User: The target is the recombination protein RecR from Tropheryma whipplei. Its site mixes nonpolar helical surface with arginines and aspartates, so how does a minibinder cover the greasy parts while accommodating the charges?

Target sequence: MYVRIVQDLIRELGKLPGIGPKSAQRIAFFILQNPSFDIDRLSETLQSVRKQVQFCKVCGNFSEEDECVICSDPRRDRGVICVVEEPKDVVAIEKTREFSGLYHVLGGAISPIDGVGPDDLNIRQLLQRLADGTITEVVLATDPNMEGEATASYIARVISAMRIRVSKLASGLPVGSDLEYADEITLGRALEGRQYIN

Starting binder: GTEEFYEKVLEALEADSEDEFYKKARKLVKDGFTKEEVNEAYERLKKEKGLDSEKAKEYVEEFNKVDIESAEAIYYFLKFLAEAREYLQKKKNQ

Predicted structure:
Amino acid sequence: MYVRIVQDLIRELGKLPGIGPKSAQRIAFFILQNPSFDIDRLSETLQSVRKQVQFCKVCGNFSEEDECVICSDPRRDRGVICVVEEPKDVVAIEKTREFSGLYHVLGGAISPIDGVGPDDLNIRQLLQRLADGTITEVVLATDPNMEGEATASYIARVISAMRIRVSKLASGLPVGSDLEYADEITLGRALEGRQYIN
Amino acid sequence: GTEEFYEKVLEALEADSEDEFYKKARKLVKDGFTKEEVNEAYERLKKEKGLDSEKAKEYVEEFNKVDIESAEAIYYFLKFLAEAREYLQKKKNQ
């Protein structure tokens, strides 16, 4: 690029995950060449997001207010908490439309390699929230990997003293998958979780 | 204070049912506690109620080893209360 400010825009866009140099250039030229595109609205929104979004004081999800829209929703089943690692996991589970309870966002997973221990996560906050007495079930929905399993196991242990039902998401083979191509851990968990049909 | 905390601990241990015990125990967690409060309650239960349980002693020892702000502190406190209740109920029924 010969014009410096256009080069700067392409460079900044290219810093975003999933945006390579060609995509960044395409976006920059689209903005420049399409006067009907509302660049002022985009710019205003970008500036506002980090100012207006905070973490929910109750559950740690993304929120514009002190409590997120889910924690504030009286239609939710307030007796069940689904524990997830990050706010994006809330979105994934909400998309299923299969869960009507509340969430608790840990802010990560236990990872010795990354130096993340239990005290770096919202685990104590979870127990204090459970102490309120209205919660009867906790669903552990951490990622199905070594860090997520370690995190779920730790939480199950410390919650066990509270006499609350604890469940974990079932694991199994994806619908339509070929058995031959399933990874070893996934297949092993599917065998572990086998169900009798008689 | 420690006197108020001990009174609430006694109320939980003397609850009529398991459900009421856990409700009151969780209330103590919600209200918060200090190492001083838990240790004084333990010593008073030994002196005044005859608590003599190796498991209760072990839970309090583990409680004292961990950070008061940790999830483990809550875990060991609740384990201590559950053991103390079980012990004192067995003693009362003899």
């Amino acid at each position: 690029m010969y014009v410096r400010i256009v080069q700067d825009l392409i460079r900044e866009l290219g810093k975003l995950p999933g945006i390579g140099p060609k995509s960044a250039q395409r976006i920059a030229f689209f903005i420049l060449q399409n006067p009907s595109f509302d660049i002022d609205r985009l710019s205003e929104t970008l500036q506002s997001v980090r100012k207006q979004v905070q973490f929910c004081k109750v559950c740690g999800n993304f929120s514009e207010e002190d409590e997120c829209v889910i924690c504030s929703d009286p239609r939710r089943d307030r007796g069940v908490i689904c524990v997830v690692e990050e706010p994006k996991d809330v979105v994934a589970i909400e998309k299923t439309r299969e869960f009507s309870g509340l969430y608790h966002v840990l802010g990560g997973a236990i990872s010795p390699i990354d130096g993340v221990g239990p005290d770096d996560l919202n685990i104590r906050q979870l127990l204090q929230r459970l102490a309120d007495g209205t919660i009867t079930e906790v669903v552990l929905a951490t990622d199905p990997n070594m860090e997520g399993e370690a995190t779920a196991s730790y939480i199950a242990r410390v919650i066990s003293a509270m006499r609350i039902r604890v469940s974990k998401l079932a694991s199994g083979l994806p619908v339509g998958s070929d058995l031959e191509y399933a990874d070893e851990i996934t297949l092993g968990r599917a065998l572990e979780g086998r169900q009798y049909i008689n | 204070g420690t006197e108020e905390f001990y009174e609430k601990v006694l109320e939980a241990l003397e609850a009529d049912s398991e459900d009421e015990f856990y409700k009151k125990a969780r209330k103590l967690v919600k209200d918060g506690f200090t190492k001083e409060e838990v240790n004084e309650a333990y010593e008073r239960l030994k002196k005044e109620k005859g608590l003599d349980s190796e498991k209760a002693k072990e839970y309090v020892e583990e409680f004292n080893k961990v950070d008061i702000e940790s999830a483990e502190a809550i875990y060991y406190f609740l384990k201590f209360l559950a053991e103390a209740r079980e012990y004192l109920q067995k003693k009362k029924n003899q």

Model: Every structure and binding outcome here is predicted by a model, not measured. Initially, binder helix 5 lays Ile74, Tyr75 and Leu78 across target Leu127, Val158, Ala161 and Met162. The preceding loop offers its backbone to target Arg124, while binder helix 2 meets target Ala131 and Arg163. Each variant is made from the best design so far, the incumbent, and compared with it.

User: What do A71W and L78S do together in helix 5?

Model: Predicted binding is far weaker. Binder Ala71 originally grazes target Ile123, Arg124, Leu127 and Tyr154, while binder Leu78 rests against target Ala161 and Met162. The variant has no reliable placement. Tryptophan may be too bulky, and serine may give up useful nonpolar contact, but the pair does not separate these explanations.

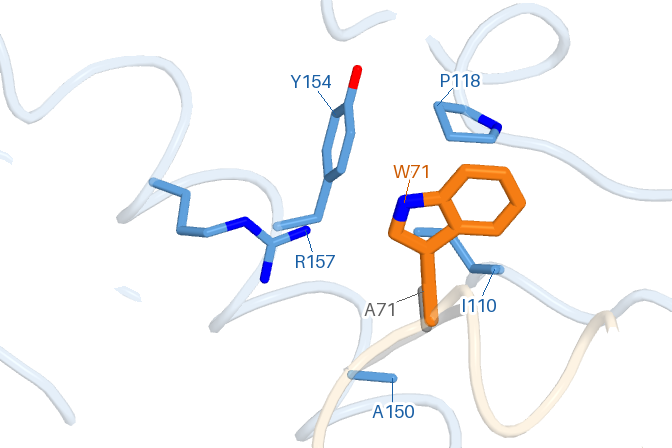
A71W near target Ile110, Pro118 and Tyr154, with the old binder overlaid on the new pose, the old side chain gray, the new one orange and target residues blue. These views use one predicted model apiece and draw its polar contacts as dashes; the discussion ignores those that don't recur across predictions.

User: What about Y75K, in the same helix?

Model: It is predicted to bind worse. Binder Tyr75 lies against target Arg157, Val158 and Ala161, and with lysine the arrangement becomes uncertain. Losing the ring's broad surface plausibly matters in this particular binder.

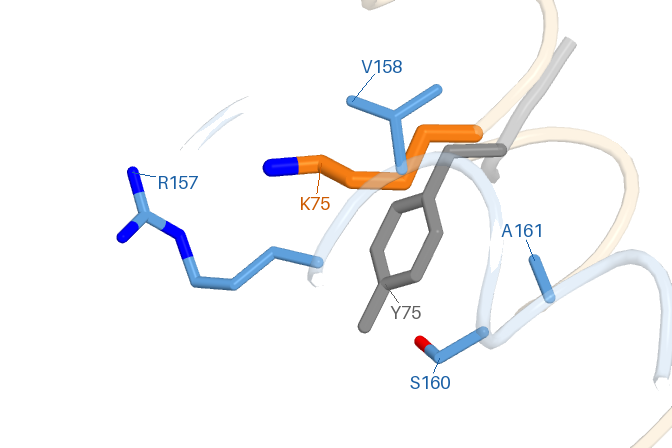
Y75K beside target Arg157, Val158 and Ala161.

User: How does A71V fare?

Model: Predicted affinity is essentially unchanged, so the start remains the incumbent. Where alanine makes only light contact, valine nestles against target Ile123, Arg124, Tyr154 and Val158, and its backbone hydrogen bonds to target Asp119. Elsewhere, binder Tyr22 gains contact with target Met162, while binder Lys30 stops packing against target Asp132. Fuller contact need not bring a net benefit.

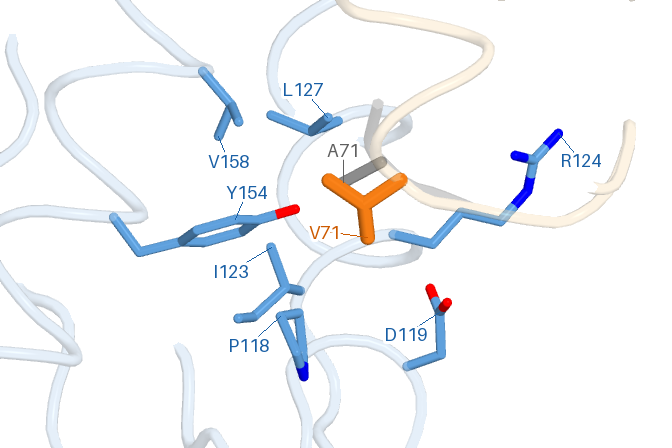
A71V among target Asp119, Ile123, Arg124, Tyr154 and Val158.

User: And E69N in the loop, together with A71P?

Model: The predicted effect is about neutral, and the pair is not kept. Binder Asn69 retains the backbone hydrogen bond to target Arg124 but lacks glutamate's salt bridge. Proline fits more closely than alanine against target Ile123, Arg124 and Tyr154, while binder Leu78 loses contact with target Met162. Gains and losses may cancel.

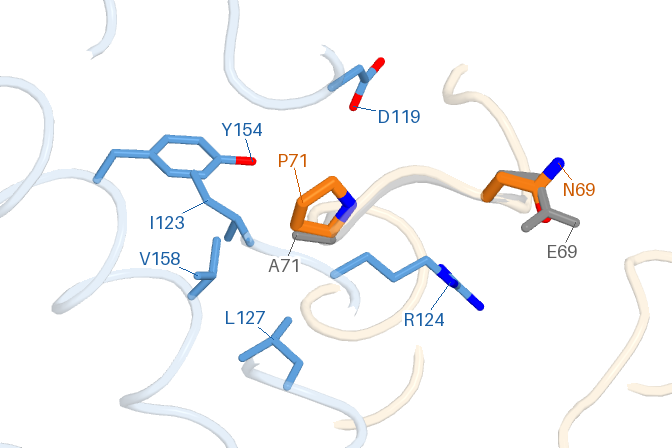
A71P and E69N with target Ile123, Arg124 and Tyr154.

User: What happens with S70Y, also in the loop?

Model: Predicted affinity falls sharply. Binder Ser70 hydrogen bonds through its backbone to target Arg124, and the tyrosine variant yields no trustworthy complex. Tyrosine has the same backbone atoms, so I infer that its large ring crowds or reshapes the loop.

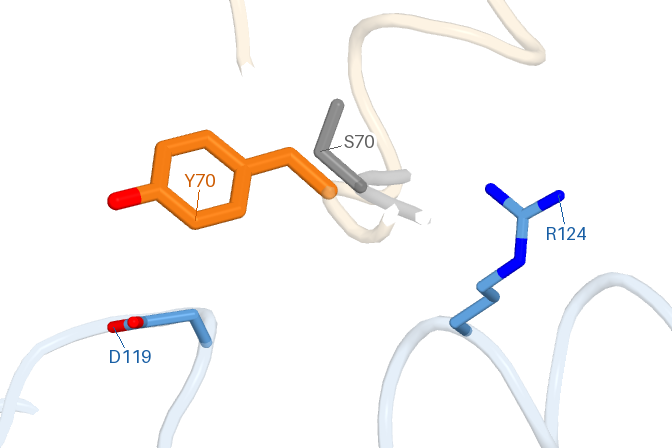
S70Y near target Asp119 and Arg124.

User: Suppose Y22Q in helix 2 is combined with L78V?

Model: The predicted effect is strongly negative. In the incumbent, binder Tyr22 leans on target Arg163, and binder Leu78 covers target Ala161 and Met162. The variant's contacts are too uncertain to read. Glutamine removes an aromatic face suited to arginine, and valine shortens a nonpolar side chain, so either could be responsible.

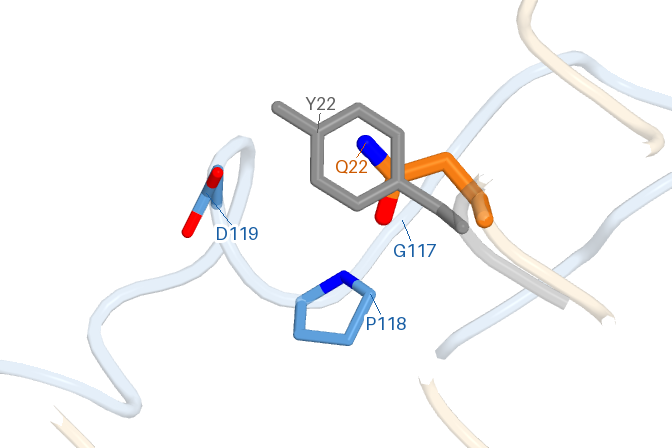
Y22Q, with the old binder overlaid on the new pose, near target Gly117, Pro118 and Asp119.

User: What about E69M with F77L?

Model: This pair is expected to reduce affinity, and it gives no dependable pose. Methionine cannot reproduce the salt bridge from binder Glu69 to target Arg124. Binder Phe77, in helix 5, has no consistent target contact, though it might support the binder's fold. Neither substitution can be blamed individually.

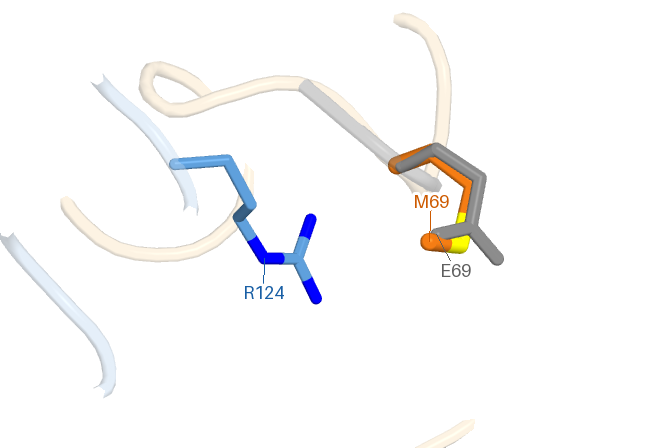
E69M beside target Arg124.

User: And E14D in helix 1 with Y76F in helix 5?

Model: Predicted binding is probably weaker, so neither is kept. Binder position 14 makes no lasting target contact with either side chain. Binder Tyr76 brushes target Arg157, which phenylalanine does not steadily do. Binder Glu18 gains packing against target Arg163, and binder Arg26 gains a hydrogen bond to that residue's backbone. These contacts do not readily explain the likely decline.

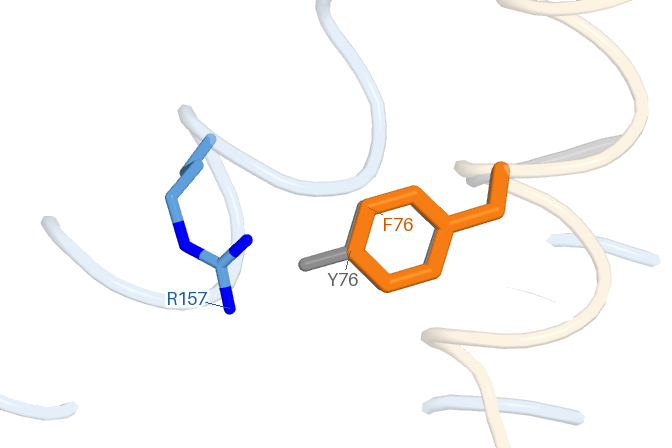
Y76F beside target Arg157.

User: What does L78V do alone?

Model: It is predicted to bind far worse. Leucine's contact with target Ala161 and Met162 gives way to an unsettled complex. Valine is also nonpolar, but it is shorter, branches closer to the backbone and suits helices less well, so reach and shape probably matter. This substitution could account for the earlier Y22Q and L78V result, leaving the glutamine's effect unknown.

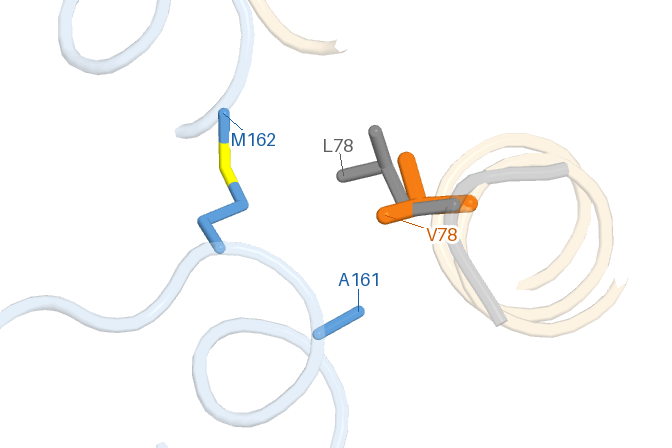
L78V with target Ala161 and Met162.

User: And A71P by itself?

Model: Predicted affinity rises, making this variant the incumbent. Proline turns alanine's glancing contact into packing against target Ile123, Arg124 and Tyr154, although binder Lys30 no longer packs against target Asp132. Position 71 begins binder helix 5, where proline's rigid ring is often tolerated. The comparison also suggests that E69N offsets this benefit in the earlier pair.

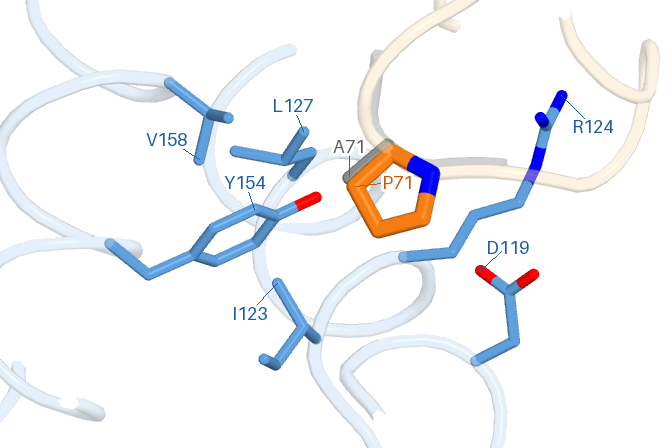
A71P among target Ile123, Arg124 and Tyr154.

User: With proline carried forward, what do R26Y in helix 2 and Y75K do?

Model: The predicted effect is slightly positive, and both join the incumbent. Binder Arg26 contacts target Ala131, Met162 and Ile164 and hydrogen bonds to the Met162 backbone. Tyrosine instead covers target Ala131, Gly133 and Met162 and bonds to the backbone of target Arg163. Binder Lys75 keeps only target Val158 among the old ring's partners. Binder Pro71 also reaches that valine, while binder Glu18 loses its salt bridge to target Arg163.

Since Y75K alone is unfavorable in the starting design, binder Tyr26 may compensate for it, but no variant isolates R26Y.

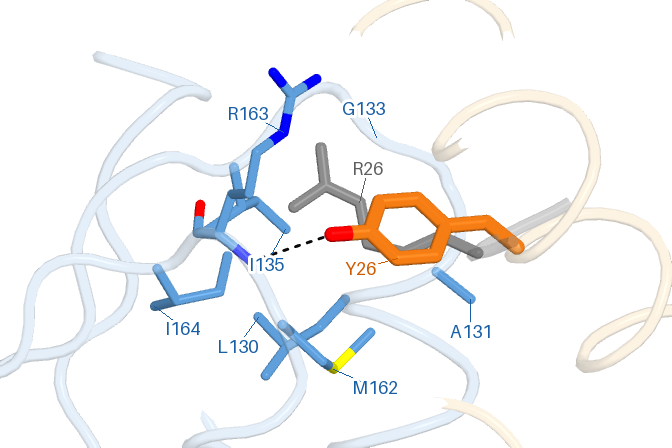
R26Y with target Ala131, Gly133, Met162 and Arg163.

User: How does Y22T affect this incumbent?

Model: It is expected to reduce affinity greatly. Binder Tyr22 lies against target Arg163, whereas the threonine variant cannot be placed with confidence. A short, branched side chain probably cannot replace the ring's flat surface against arginine.

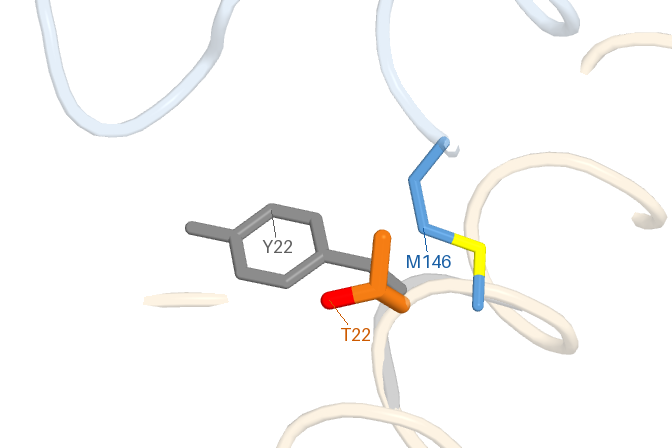
Y22T, with the old binder overlaid on the new pose, near target Met146.

User: What about P71A, which restores alanine?

Model: Predicted binding is far stronger, and this variant becomes the incumbent. Proline contacts target Ile123, Arg124, Tyr154 and Val158, while alanine now settles against target Ile123, Leu127 and Val158, a wholly nonpolar group. In the starting design it only skims the target. The substitutions at binder positions 26 and 75 may seat the helix differently, so that the smaller residue now fits better.

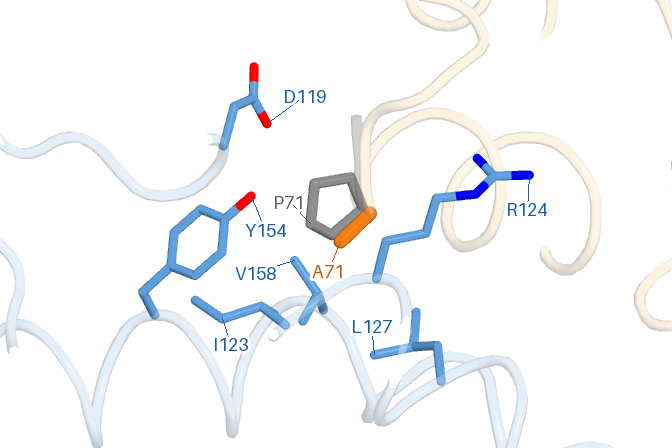
P71A among target Ile123, Leu127 and Val158.

User: And D19E in helix 2 with I68E in the loop?

Model: Predicted affinity falls steeply, with no convincing bound arrangement. In the incumbent, binder Asp19 forms a salt bridge with target Arg163, and the backbone of binder Ile68 hydrogen bonds to target Arg124. A longer acid might misalign the bridge, or a charge replacing isoleucine might disturb the loop. Their contributions remain unresolved.

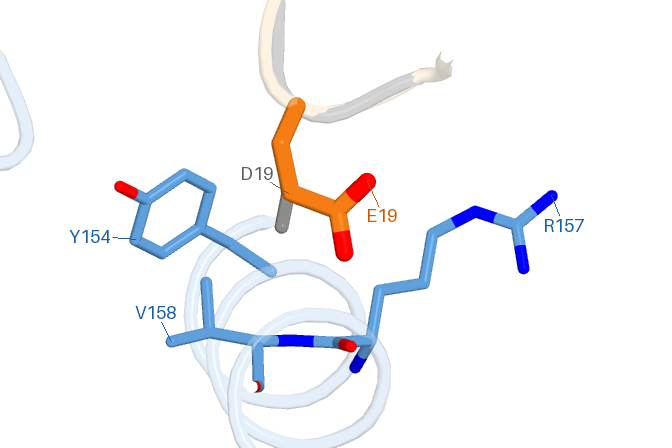
D19E, with the old binder overlaid on the new pose, near target Tyr154, Arg157 and Val158.

User: Which design is best overall?

Model: It carries just R26Y and Y75K relative to the start: GTEEFYEKVLEALEADSEDEFYKKAYKLVKDGFTKEEVNEAYERLKKEKGLDSEKAKEYVEEFNKVDIESAEAIKYFLKFLAEAREYLQKKKNQ

It is predicted to bind far better than the starting binder, with moderate confidence in the modelled interface.

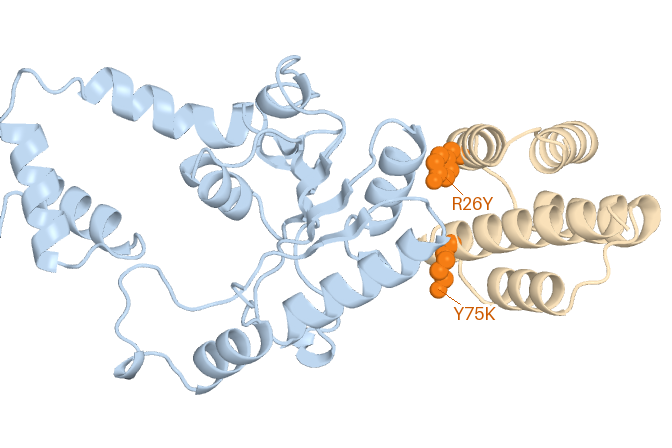
The final complex, with the target pale blue, the binder pale orange and the R26Y and Y75K side chains as orange spheres.

User: What does this target want from a binder?

Model: The predictions favor a closely fitted nonpolar center, with binder Leu78 reaching target Ala161 and Met162, and binder Ala71 and Ile74 meeting target Leu127. They favor binder Tyr26 and Lys75 as a pair. With that pair, position 71 does best as alanine, though proline is preferred without it.

Around this center, they favor an aromatic ring at binder position 22 against target Arg163, and a loop at binder positions 68 to 70 presenting its backbone to target Arg124, with a small residue at 70 and probably glutamate at 69. They disfavor shortening binder Leu78, replacing binder Tyr22 with threonine, putting a bulky ring at position 70, and introducing Y75K alone.